# Substitutions in a minibinder against a MarR family regulator

The target is a DNA-binding MarR family transcriptional regulator from Actinomycetes.

Target sequence: MAAKNLAAGPALIRAATAVTEHYERISSGLGLTMQQARLLFILHRRPTNMLGLGSALRLTKSTMTGVVARMESAGLVERVPDAADRRNFVVTPTDHGIKVAAEFERQLRTEVRRMLQVLDASERETLGVLLTAVIAGQDG

Starting binder sequence: PSRKDRLFEAYLRMTGFIQEQYERAFAAIDAESDGEDAEERRRELERELQNQLGFVSAIFFLILFDD

All structures and outcomes are computed predictions, not measurements, and real binding may differ.

(1) When A to G at binder position 58 is introduced, the predicted complex is weaker. A58, in helix 2, rests against target A16, V19 and T20, which glycine only grazes. Losing the methyl group probably loosens this fit and may destabilize the helix. The starting sequence remains the working design.

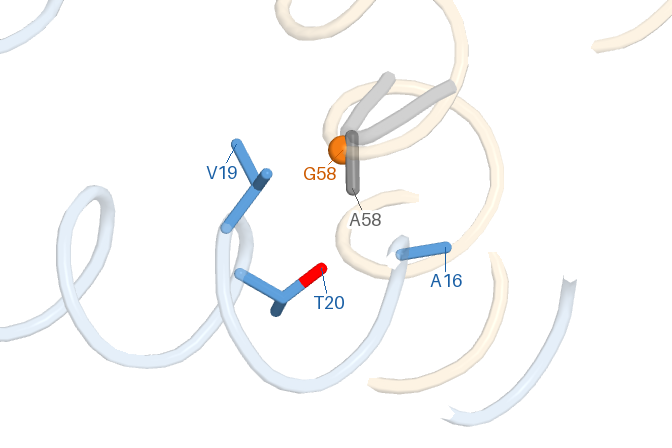
A to G at position 58, with the old side chain gray, the new one orange, and target A16, V19 and T20 blue. In every panel, a dashed line is a polar contact in that particular model; the text goes by what most predictions agree on, which may be fewer bonds.

(2) Under Q to D at position 19, L to M at 64 and D to Y at 67, the modelled interface becomes weaker. Originally, Q19 meets target R58 and L59, L64 meets target F41 and R45, and D67 pairs with target R109. The variant cannot be placed reliably, so contacts offer no explanation.

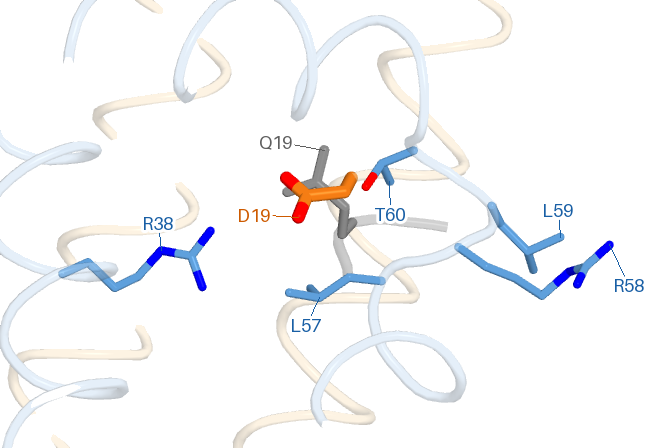
Q to D at position 19, near target R58 and L59.

(3) Consider E to L at position 20, E to Q at 46 and L to V at 64. Relative to the working design, predicted affinity is lowered. Position 20 loses its salt bridge to target R58, and the shorter V64 no longer reaches target F41 and R45. Either loss could matter; position 46 has no stable contact before or after.

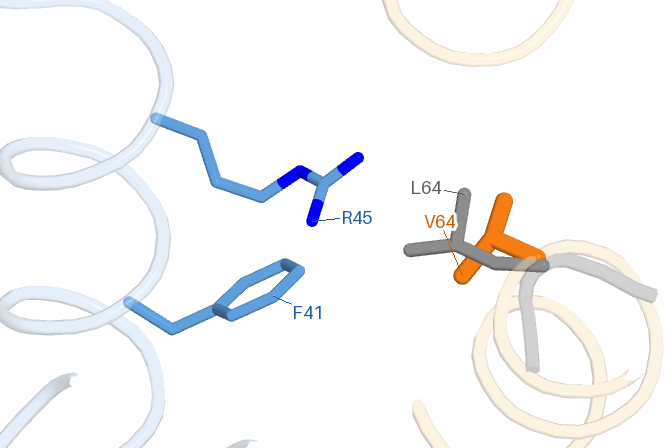
L to V at position 64, with target F41 and R45.

(4) For predicted binding, L to H at position 62 is strongly detrimental. Leucine sits among target V19, L116 and L131, whereas the histidine variant has no dependable placement. A polar ring is probably ill suited to this hydrophobic pocket.

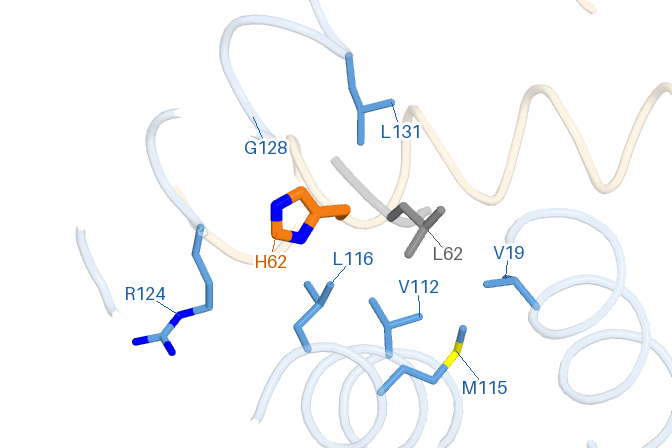
L to H at position 62, with target V19, L116 and L131.

(5) When F to V at position 17, I to A at 59 and D to K at 67 are introduced, the computed complex is weaker. Position 17 stays marginal, but A59 gives up isoleucine's packing against target L12 and I135. Position 67 trades its salt bridge for a backbone hydrogen bond to target R113, and binder D66 disengages. Lost hydrophobic packing is a plausible cause, though it is not isolated.

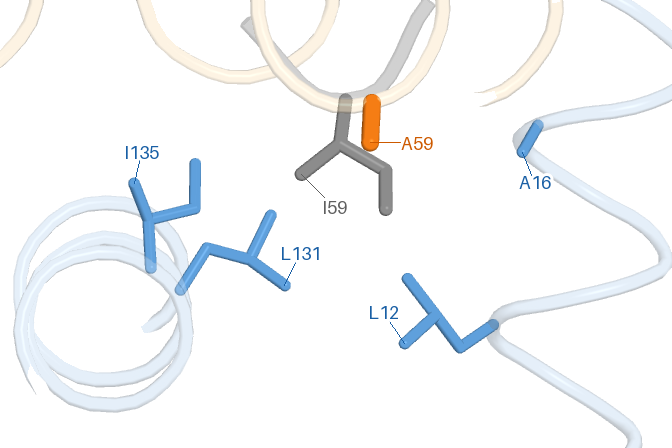
I to A at position 59, with target L12, A16 and I135.

(6) Under D to A at position 66, the interface is predicted to become stronger. Aspartate lies against target L116 and forms a salt bridge with target R124, while alanine only brushes both. Binder L62 gains contact with target A15, although other contacts disappear. Removing a charge beside the hydrophobic pocket may outweigh those losses. The substitution is kept.

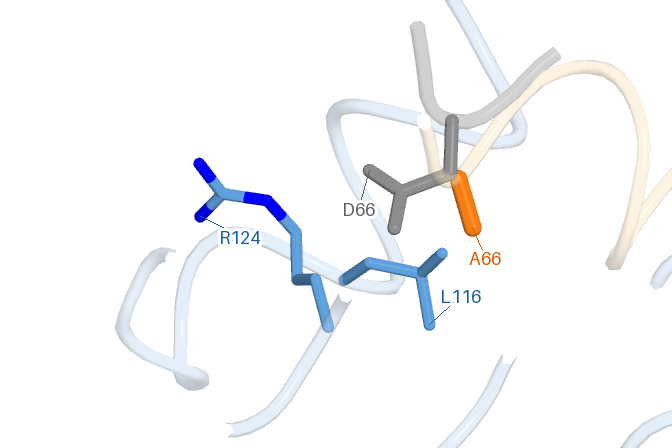
D to A at position 66, with target L116 and R124.

(7) Consider F to L at position 8 and L to I at 12, both in helix 1. Expected affinity is raised. Position 8 moves from target I42 and R46 to R45, while position 12 keeps target I42 and adds R46, A56 and L57. That broader packing may explain the gain, but the two effects are not separated. Both enter the working design.

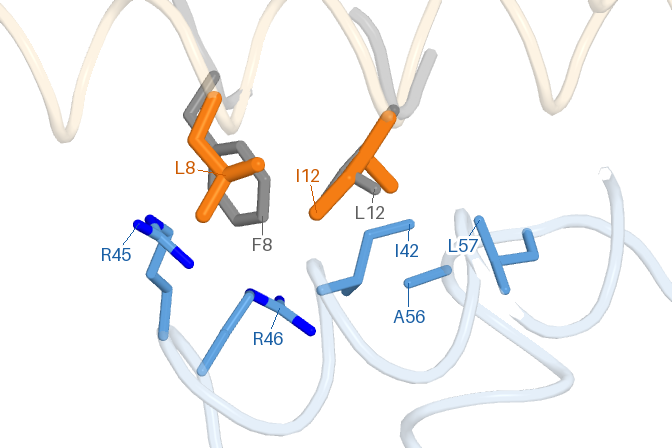
F to L at position 8 and L to I at 12, with target I42, R45 and L57.

(8) For modelled binding, L to I at position 8 is about neutral. The side chain exchanges target R45 for R46 as its packing partner, suggesting that either isomer suits this site. The working design retains L8.

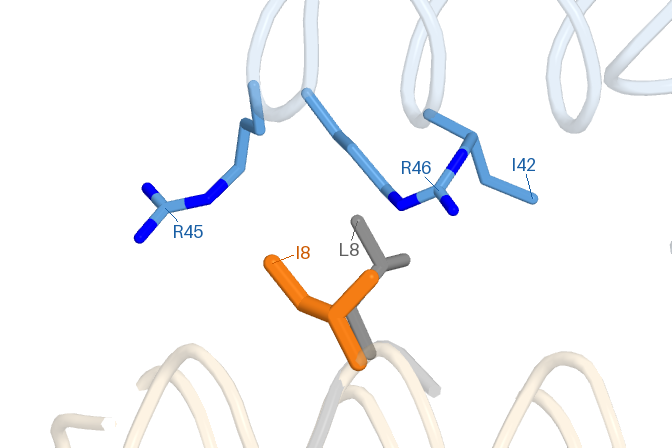
L to I at position 8, with target I42, R45 and R46.

(9) When G to A at position 54 is introduced, the predicted complex is tighter. Glycine lightly touches target T20, and alanine adds only a faint contact with target M34. The benefit may instead come from stabilizing helix 2, since alanine favors helices. A54 is carried forward.

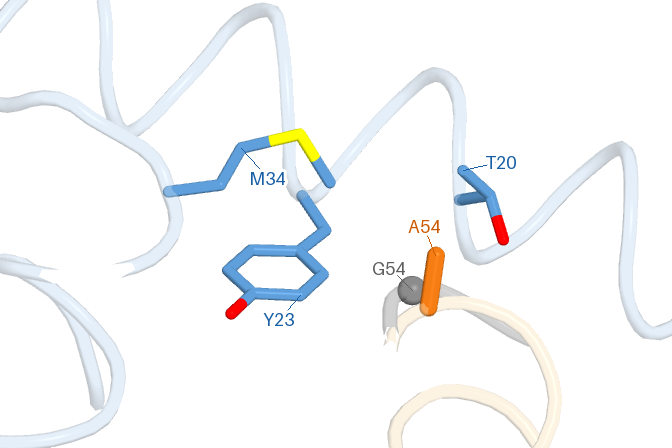
G to A at position 54, with target T20, Y23 and M34.

(10) Under M to R at position 14, E to N at 23 and D to S at 67, the computed interface becomes stronger. R14 replaces methionine's packing against target I135 and Q138 with a hydrogen bond to the I135 backbone. N23 bonds to the backbone of target R58, a residue that glutamate only skimmed. The terminal S67 loses the backbone bond to target R113. The new bonds may anchor helix 1, and all three substitutions are kept.

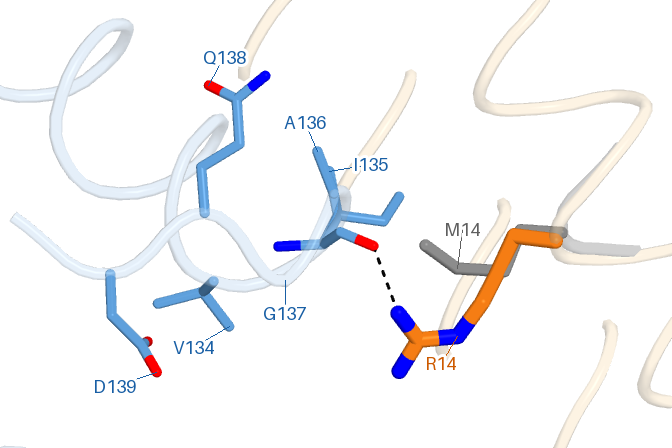
M to R at position 14, with target I135, Q138 and D139.

(11) Consider F to L at position 65. Predicted affinity falls sharply relative to the working design. Phenylalanine lies against target E105, L108, R109 and V112, and leucine keeps all but E105. Binder L8, E9 and A58 also lose contacts, while binder T15 gains target R38. The size of the drop suggests that the ring fills this site in a way leucine cannot.

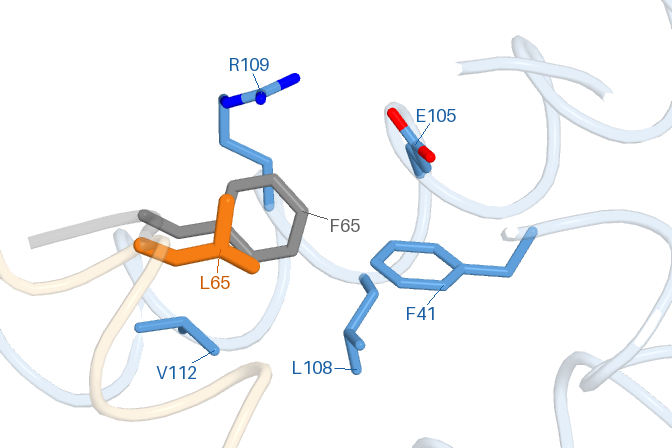
F to L at position 65, with target E105, L108, R109 and V112.

(12) For expected binding, combining F to W at position 55, I to W at 63 and F to W at 65 is detrimental. W55 loses target L12, W63 loses target I135 but hydrogen bonds to target T132, and W65 keeps phenylalanine's partners. The larger rings may keep helix 2 from seating closely, though none is tested alone.

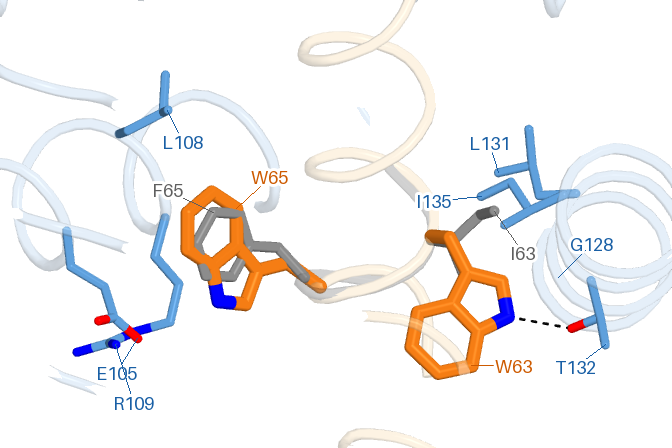
F to W at position 65 and I to W at 63, with target L108, T132 and I135.

(13) When R to Y at position 3, F to Y at 61 and A to D at 66 are introduced, the modelled complex is weaker. Position 3 swaps a salt bridge with target E125 for a hydrogen bond to target T132, and Y61 loses target F104. D66 restores the salt bridge to target R124, but trial 6 suggests that aspartate here contributes to the decline.

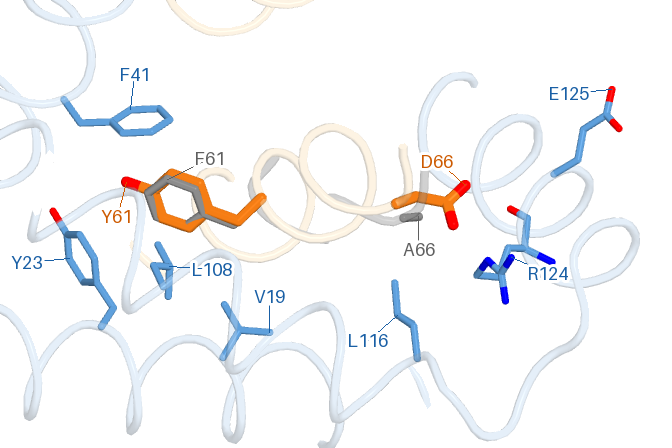
F to Y at position 61 and A to D at 66, with target Y23, F41 and R124.

(14) Under L to Y at position 62 and F to Q at 65, the predicted interface becomes much weaker. Y62 leaves the pocket of target V19, L116 and L131 for V112, Q65 retains only target E105, and the binder shifts position. Added bulk at one hydrophobic site and polarity at the other probably unseat helix 2.

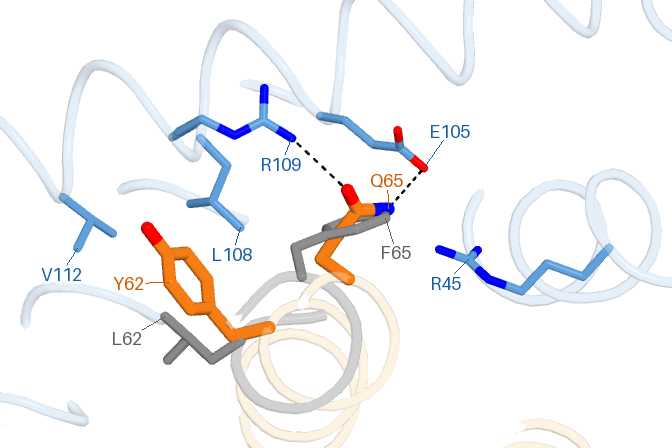
L to Y at position 62 and F to Q at 65, with the old binder overlaid on the new pose near target E105 and V112.

(15) Consider S to D at position 67. Computed affinity is essentially neither raised nor lowered. Serine's glancing contact with target E125 gives way to a backbone hydrogen bond to target R113, which seems to count for little at the chain's end. The working design keeps S67.

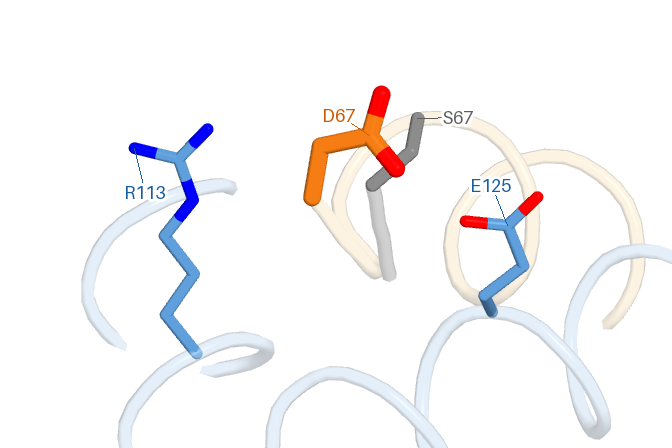
S to D at position 67, with target R113 and E125.

(16) For predicted binding, combining A to S at position 58, F to V at 61 and A to I at 66 is roughly neutral. S58 preserves alanine's packing and adds hydrogen bonds to target A16 and T20. V61 loses target F104, while I66 gains packing against target L116, R124 and L127. Gains and losses may cancel, and none of the three is kept.

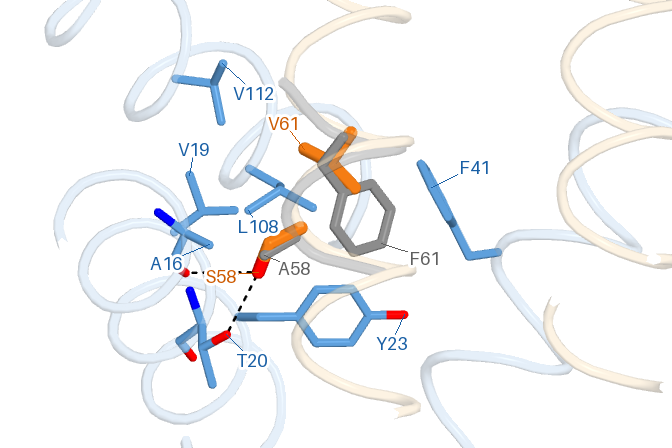
F to V at position 61 and A to S at 58, with target A16, T20 and F41.

(17) When A to L at position 10 is introduced, the modelled complex is about as tight as before. Alanine has no lasting contact, whereas leucine reaches target I135 and A136. Binder R14 gains a salt bridge to target D139, and binder E9 loses packing against target R46. These contacts may be too peripheral to matter, and A10 stays.

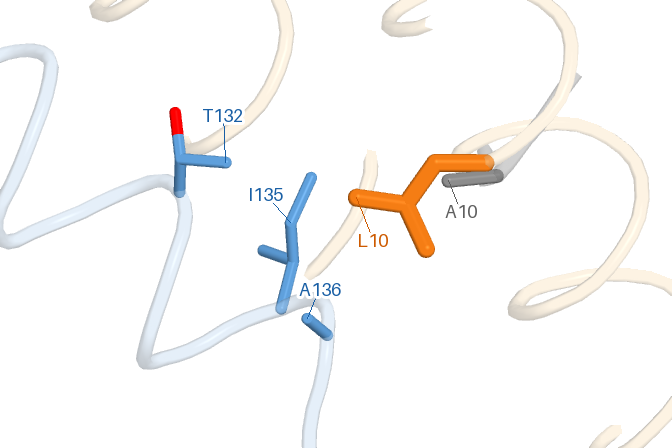
A to L at position 10, with target I135 and A136.

(18) Under A to E at position 58 and L to I at 62, the interface is expected to become weaker. E58 keeps alanine's partners and hydrogen bonds to target T20, but brings a charge against nonpolar target A16 and V19. I62 loses target L116. Either the buried charge or the poorer pocket fit could be responsible, and neither substitution is kept.

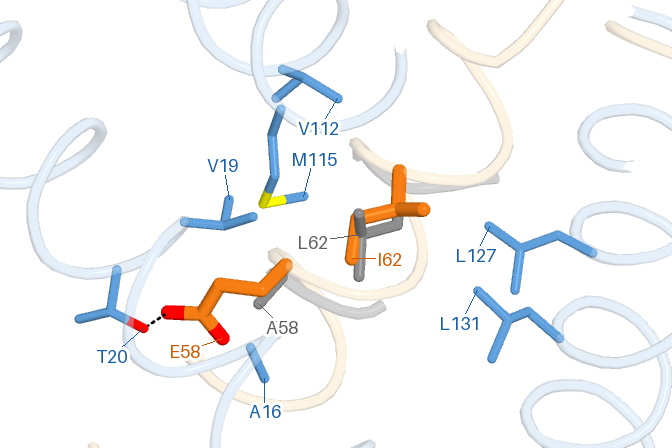
L to I at position 62 and A to E at 58, with target V19, T20 and L131.

The best design is that of trial 10, predicted to bind far better than the start, with a confidently modelled interface. Its new residues are L8, I12, R14, N23, A54, A66 and S67.

Final binder sequence: PSRKDRLLEAYIRRTGFIQEQYNRAFAAIDAESDGEDAEERRRELERELQNQLAFVSAIFFLILFAS

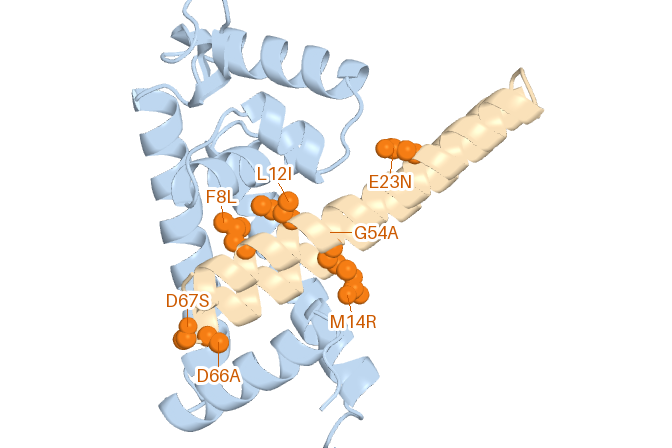
The final complex, with the target pale blue, the binder pale orange and side chains that differ from the start as orange spheres.

The predictions favor a binder whose helix 2 presents a closely fitted hydrophobic face. The clearest preferences are leucine at 62, among target V19, L116 and L131, and phenylalanine at 65, against target L108 and V112. Binder F55, I59, F61, I63 and L64 extend this face, although their evidence comes from combined substitutions. Alanine is favored over glycine at 54 and 58, and over aspartate at 66. On helix 1, the favored combinations are aliphatic residues at 8 and 12 near target I42, and hydrogen bond donors at 14 and 23 that reach the target backbone. The predictions argue against polar rings at 62, losing the ring at 65, loading helix 2 with tryptophans, and placing charge against the hydrophobic patch, even where it gains a salt bridge or hydrogen bond.